# Substitutions in a nanobody directed at a Bacillota acylphosphatase

This site on a Bacillota acylphosphatase poses a mixed chemical problem. A binder must cover a loop bearing proline and phenylalanine while accommodating basic side chains on the nearby strands and polar groups on the helices. All structures and changes in binding described here are predicted by computation, not measured.

Target sequence: MERNHLIVHGRVQGVGFRASAKQIADELDITGWAKNKSDGTVEIDAEGEGRQLKQFIDKINEGPTPFAKVQALDITEKEVTNSYDSFRTI

Starting nanobody (VHH): EVQLVESGGGLVQPGGSLTLSCAASGFIFSILGMAWYRQAPGKKRELVAGVNTRGRTYYMDSVKGRFTISRDNAKNSVYLQMNSLRAEDTAVYYCAADRGREEDGIYWGQGTLVTVSS

The predicted pose of the binder on its target:
């Protein structure tokens, strides 16, 4: 189990980003959340197995919807909380 | 400039099917990302389905398995096949296009109304 906190920069709001992040997380057994921030970024907190979490981050970085364009991805490793039971959009 | 013209909207009963079409012009179609959005009264516009230039598709959860997006580069057109329609699918559906450059923004059609009602 690993936990990563992401700040996603680019054209990432209004393009289905959080909903697609949830779809990918559910497929890969990733828990946590995704949130639109007022500065135009998407904040993600994600927990999962190391291999699946890496796949999740890779798919996020590719732009998970046709109109999403990820310009930068700030990643911070954090201690696992085991406090999430699903991946939610908030 | 990119111009998008939707067609195929109408009134349909629950459980029915409808095919939306969008003809694009004013740019090389094969390098446009294409999508369908919808907006119900009082709601924000939401991404329903999309297809990028490499053929990768996206569907929102509530339509997955019921809707199919496809593109025909020879006809400069994108389609949305909508099956097993529900009342909650009632909305104005918009064709949208992206030229791939960040500063260009998203191009929108005028919309076509889909009403699912008994």

Numbering is sequential along each chain and follows no antibody scheme. Initially, binder residues Ala35, Tyr37, Ala96, Asp98 and Ile106 surround target Phe67. Binder Asp98 also pairs with target Arg11 and Lys69, and binder Arg56 with target Glu62.

## Trial 1: A97V

A97V gives a much worse predicted binder. Binder Ala97, in CDR3, only grazes target Phe67, and the valine variant cannot be placed reliably on the target. Because both flanking binder residues contact that ring, added bulk may disturb their arrangement. Alanine stays.

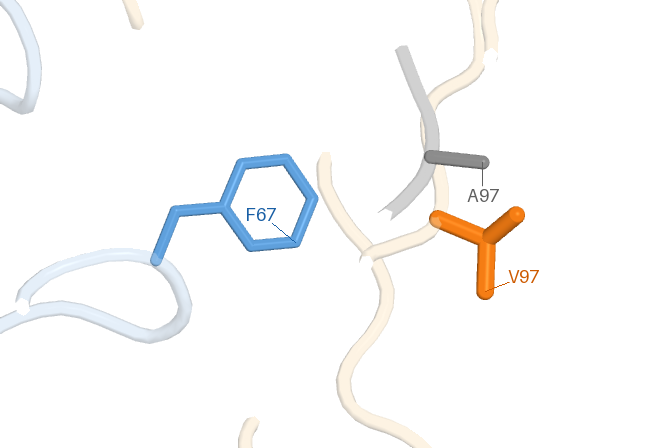
A97V near target Phe67, with the old side chain gray, the new one orange and target residues blue. In every panel, a dashed line is a polar contact in that particular model; the text goes by what most predictions agree on, which may be fewer bonds.

## Trial 2: G33N

The binder receives G33N, and the predicted outcome is a large improvement in binding. In CDR1, Gly33 hardly reaches target Phe67. Asparagine rests against the ring and forms a hydrogen bond to the backbone of target Pro66. Its compact amide probably fills an empty space while satisfying a polar group on the loop. G33N is carried forward.

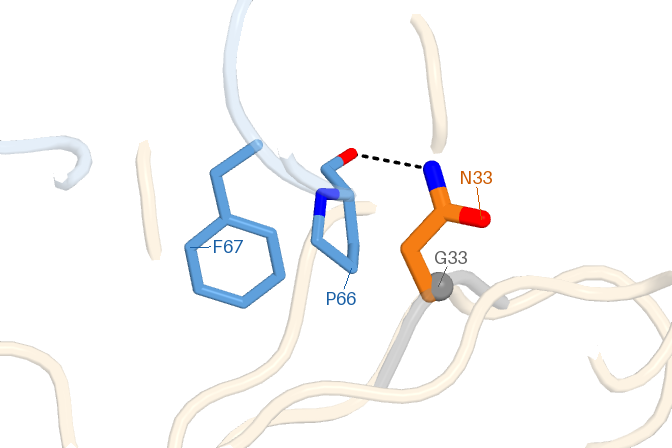
G33N beside target Pro66 and Phe67.

## Trial 3: N52S

Predicted affinity following N52S is roughly maintained relative to the best design so far. Serine at this CDR2 position lies against target Pro66, which asparagine only brushes. The closer contact brings no evident benefit, and the binder keeps Asn52.

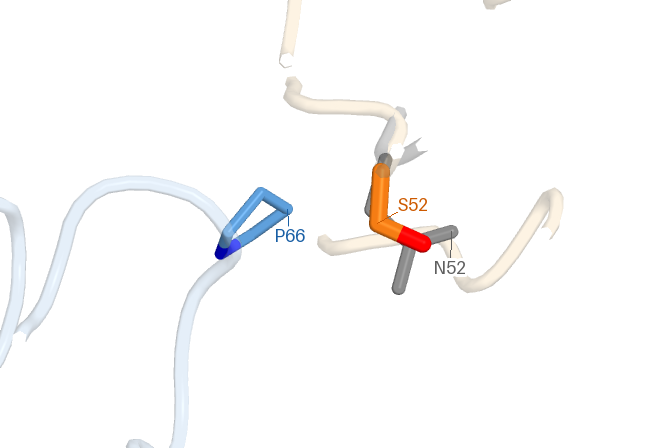
N52S beside target Pro66.

## Trial 4: D98S

As a variant of the best design so far, D98S is predicted to be a much weaker binder. Asp98 in CDR3 forms salt bridges with target Arg11 and Lys69 and contacts target Phe67. With serine, no dependable binding orientation emerges, plausibly because a short, neutral side chain cannot offset those positive charges. Aspartate is retained.

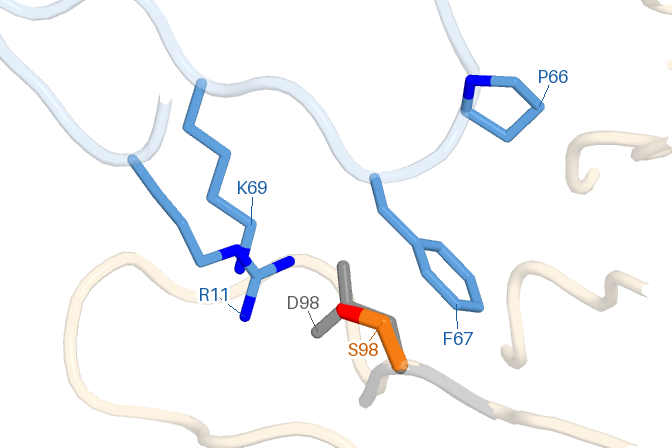
D98S, superimposed on the earlier design's pose, with target Arg11, Pro66, Phe67 and Lys69.

## Trial 5: E102I

The modelled grip of the E102I variant on the target tightens. Glu102 in CDR3 contacts and hydrogen-bonds to target Gln71. Isoleucine gives up that bond but lies across target Arg11, Lys69 and Gln71. These side chains have hydrocarbon stems beneath their polar tips, which may explain why a nonpolar partner suits them. E102I joins G33N in the best design so far.

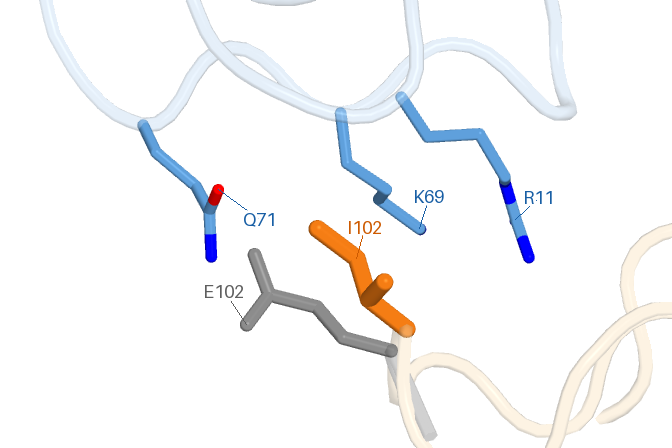
E102I with target Arg11, Lys69 and Gln71.

## Trial 6: N33M

N33M yields a far worse binder in the prediction. Methionine preserves this CDR1 position's contacts with target Pro66 and Phe67, and binder Tyr58 gains contact with the same proline. However, the hydrogen bond to the target backbone disappears, and nonpolar contact apparently does not replace it. The binder keeps Asn33.

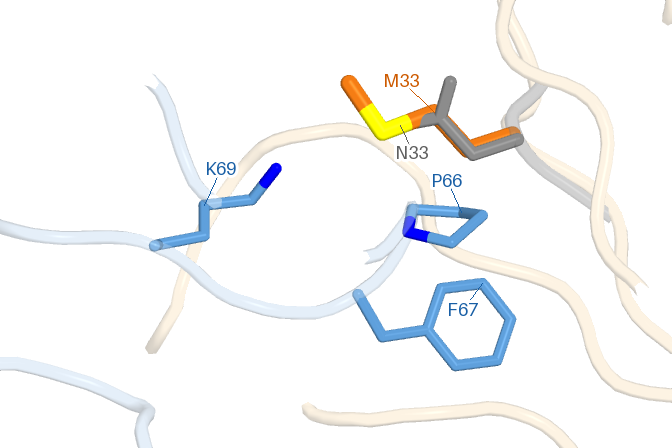
N33M with target Pro66, Phe67 and Lys69.

## Trial 7: G100P

G100P is introduced, and predicted binding declines. Gly100 in CDR3, whose backbone initially bonded to target Lys69, only skims that residue in the best design so far, as does proline. Binder Ile102, however, loses its contacts with target Arg11 and Lys69, suggesting that proline's restricted backbone reshapes the loop. Glycine stays.

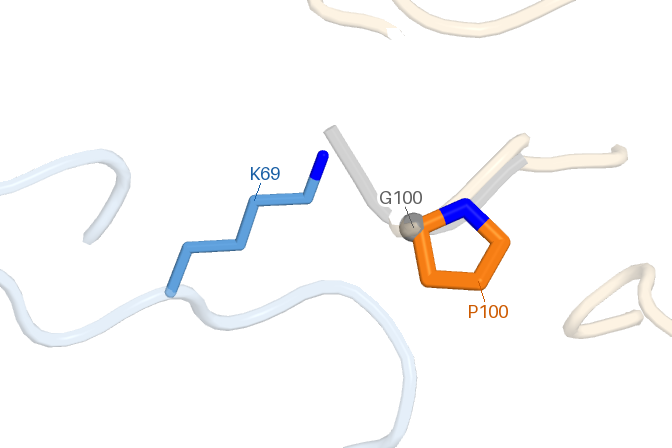
G100P near target Lys69.

## Trial 8: A97I

Computed affinity following A97I falls sharply against the best design so far. Both residues make only marginal contact from CDR3 to target Phe67, so the contacts do not explain the loss. Together with A97V, the result suggests poor tolerance for larger, branched side chains here. Alanine is kept.

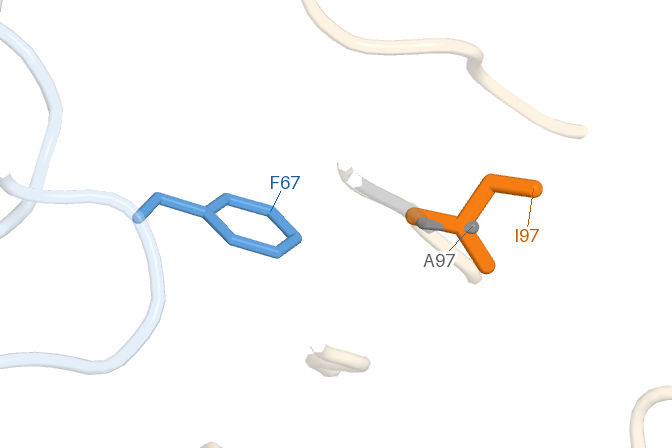
A97I near target Phe67.

## Trial 9: Y59L

Y59L is expected to bind about as effectively as the best design so far. This CDR2 position hydrogen-bonds to target Gln23 through its backbone, and leucine preserves the bond, which probably explains the tolerance. The binder retains Tyr59.

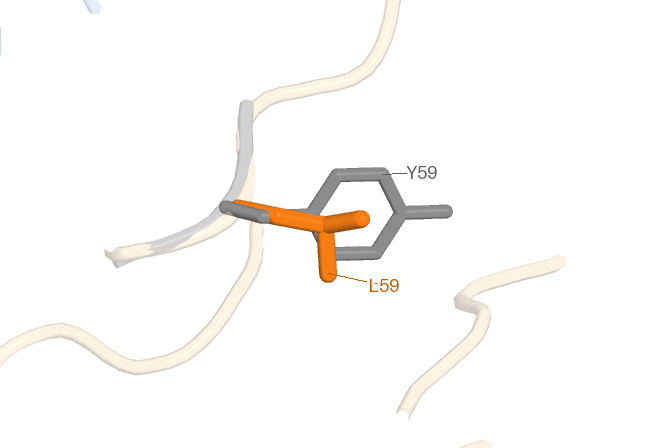
Y59L, with no target residue close enough to be drawn.

## Trial 10: N33I

The predicted grip of the N33I variant loosens greatly. Isoleucine in CDR1 still contacts target Pro66 and Phe67 but loses the hydrogen bond to the proline's backbone. Elsewhere, binder Tyr58 gains contact with target Pro66, and binder Lys44 approaches the like-charged target Arg18. The bonds from binder Tyr59 and Asp61 to target Gln23 give way to one from the Asp61 backbone. As with methionine, the missing amide is a likely cause of the decline. Asparagine stays.

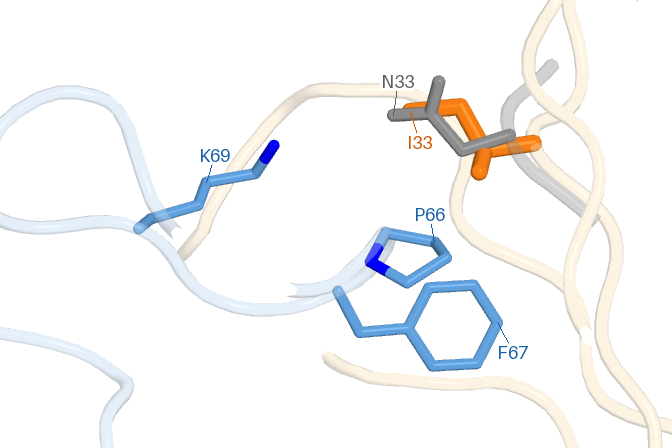
N33I with target Pro66, Phe67 and Lys69.

## Trial 11: A35F

A35F makes a much worse binder by prediction. Ala35 in CDR1 sits directly against target Phe67, whereas the variant has no well-defined position on the target. The added ring probably occupies space that the target's ring needs. Alanine is retained.

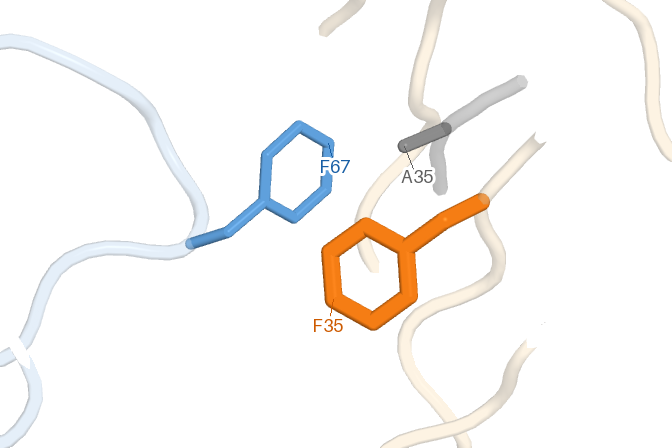
A35F beside target Phe67.

## Trial 12: I102D

The substitution I102D is made, and the computed result is a steep decline in binding. Isoleucine in CDR3 spans target Arg11, Lys69 and Gln71, while aspartate scarcely reaches the latter two. Although its charge complements the site, it forms no salt bridge. Both acids tested here fare worse than isoleucine, which points to a preference for nonpolar surface. The binder keeps Ile102.

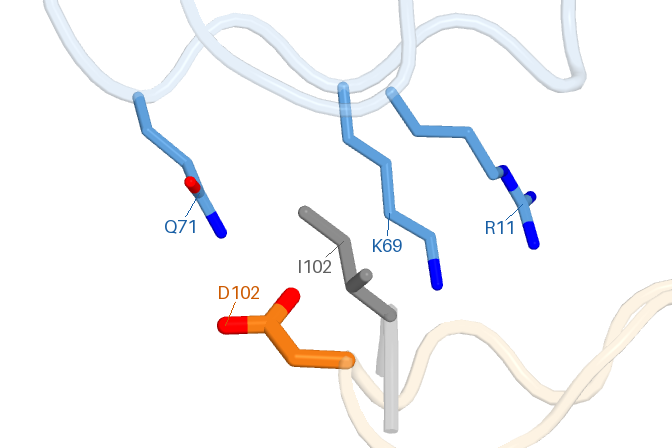
I102D with target Arg11, Lys69 and Gln71.

## Trial 13: D98L

Relative to the best design so far, predicted affinity after D98L decreases greatly. Leucine cannot reproduce the salt bridges from this CDR3 aspartate to target Arg11 and Lys69, and the variant's placement is uncertain. With both serine and leucine disfavored, the charge appears important despite the adjacent target Phe67. Aspartate stays.

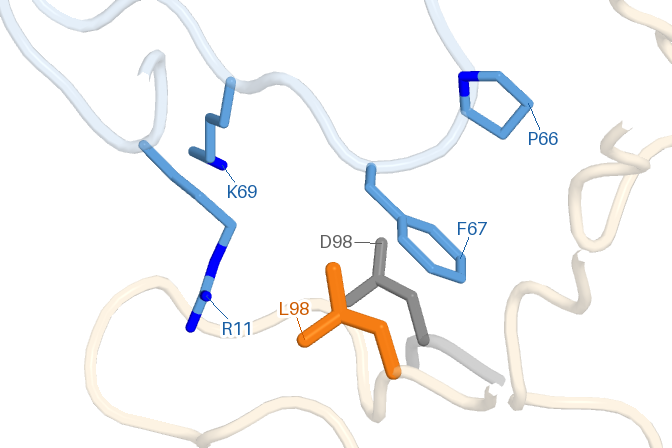
D98L, superimposed on the earlier design's pose, with target Arg11, Pro66, Phe67 and Lys69.

## Trial 14: G50W

G50W is modelled as a far weaker binder than the best design so far. Gly50 in CDR2 has minimal contact with target Pro66, while tryptophan presses against target Thr65 and Pro66. Binder Tyr37 shifts its hydrogen bond from the backbone of target Gly14 to that of target Val15, contacting this valine instead of target Phe67. Binder Leu47 also loses target Thr65. The large ring seems to displace established contacts, and glycine is kept.

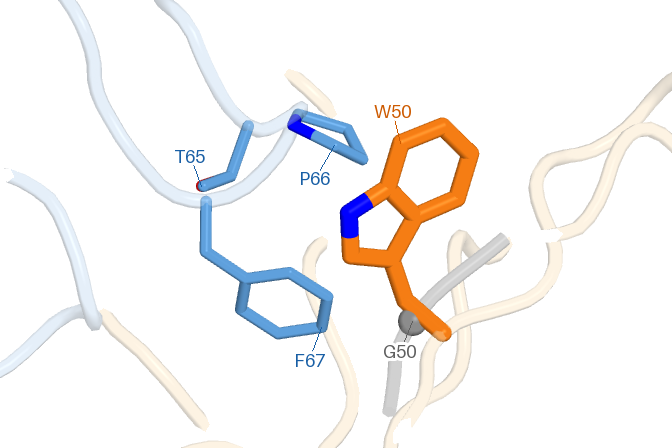
G50W with target Thr65, Pro66 and Phe67.

## Trial 15: Y58S

The Y58S variant's hold on the target is predicted to loosen greatly. Tyr58 in CDR2 lies against target Ser20 and Thr65, and with serine no trustworthy model of the complex results. Serine keeps a hydroxyl but presumably lacks the ring's reach and breadth. Tyrosine is retained.

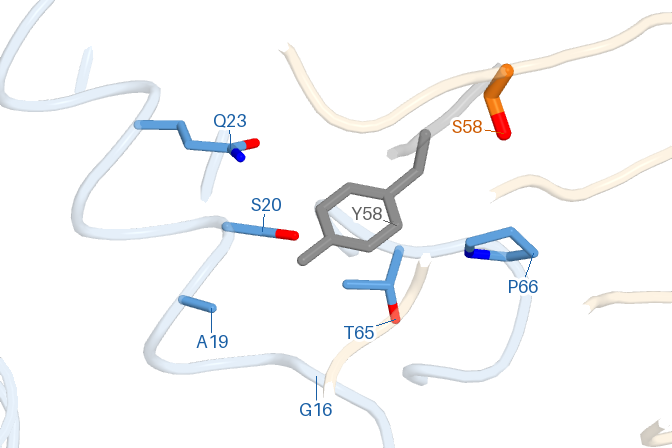
Y58S with target residues including Ser20, Gln23 and Thr65.

## Trial 16: G100T

G100T produces a much worse predicted binder. Threonine gains a backbone hydrogen bond to target Lys69, which glycine only skims, and binder Ile102 gains contact with target Gly10. These gains do not explain the decline. Taken with G100P, the result suggests that CDR3 depends on glycine's backbone freedom. Glycine stays.

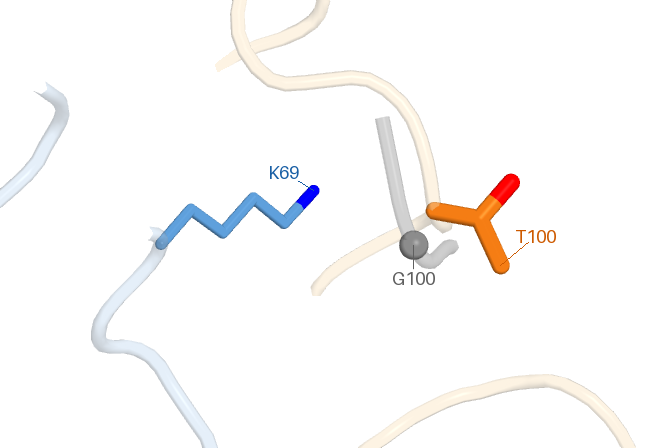
G100T near target Lys69.

## The design carrying G33N and E102I

The best design overall combines G33N and E102I. It is predicted to bind far better than the starting nanobody, with moderate confidence in the modelled interface.

Final sequence: EVQLVESGGGLVQPGGSLTLSCAASGFIFSILNMAWYRQAPGKKRELVAGVNTRGRTYYMDSVKGRFTISRDNAKNSVYLQMNSLRAEDTAVYYCAADRGRIEDGIYWGQGTLVTVSS

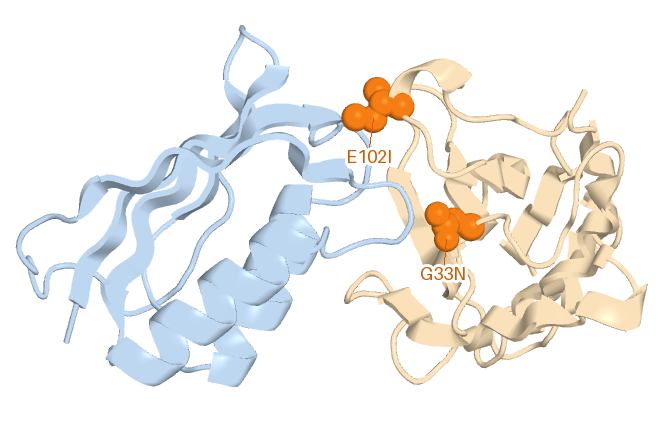
The final complex, with the target pale blue, the binder pale orange and the side chains introduced by G33N and E102I as orange spheres.

## What this target wants from a binder

The predictions favor a close-fitting pocket for target Phe67, lined by binder Asn33, Ala35, Tyr37, Ala96, Asp98 and Ile106. At binder position 33, they prefer a compact amide that bonds to the backbone of target Pro66. Target Arg11 and Lys69 appear to need two kinds of partner: a carboxylate at binder position 98 for their charges and a nonpolar side chain at 102 for their stems. A broad aromatic residue is favored at binder position 58, against target Ser20 and Thr65.

The predictions argue against added bulk at binder positions 35, 50 and 97, hydrophobic replacements at 33, neutral residues at 98, acids at 102 and replacing glycine at 100. Binder positions 52 and 59 tolerate the substitutions tested. Binder Tyr37, Leu47, Arg56, Asp61, Ala96 and Ile106 also form the interface, but their side-chain preferences remain untested.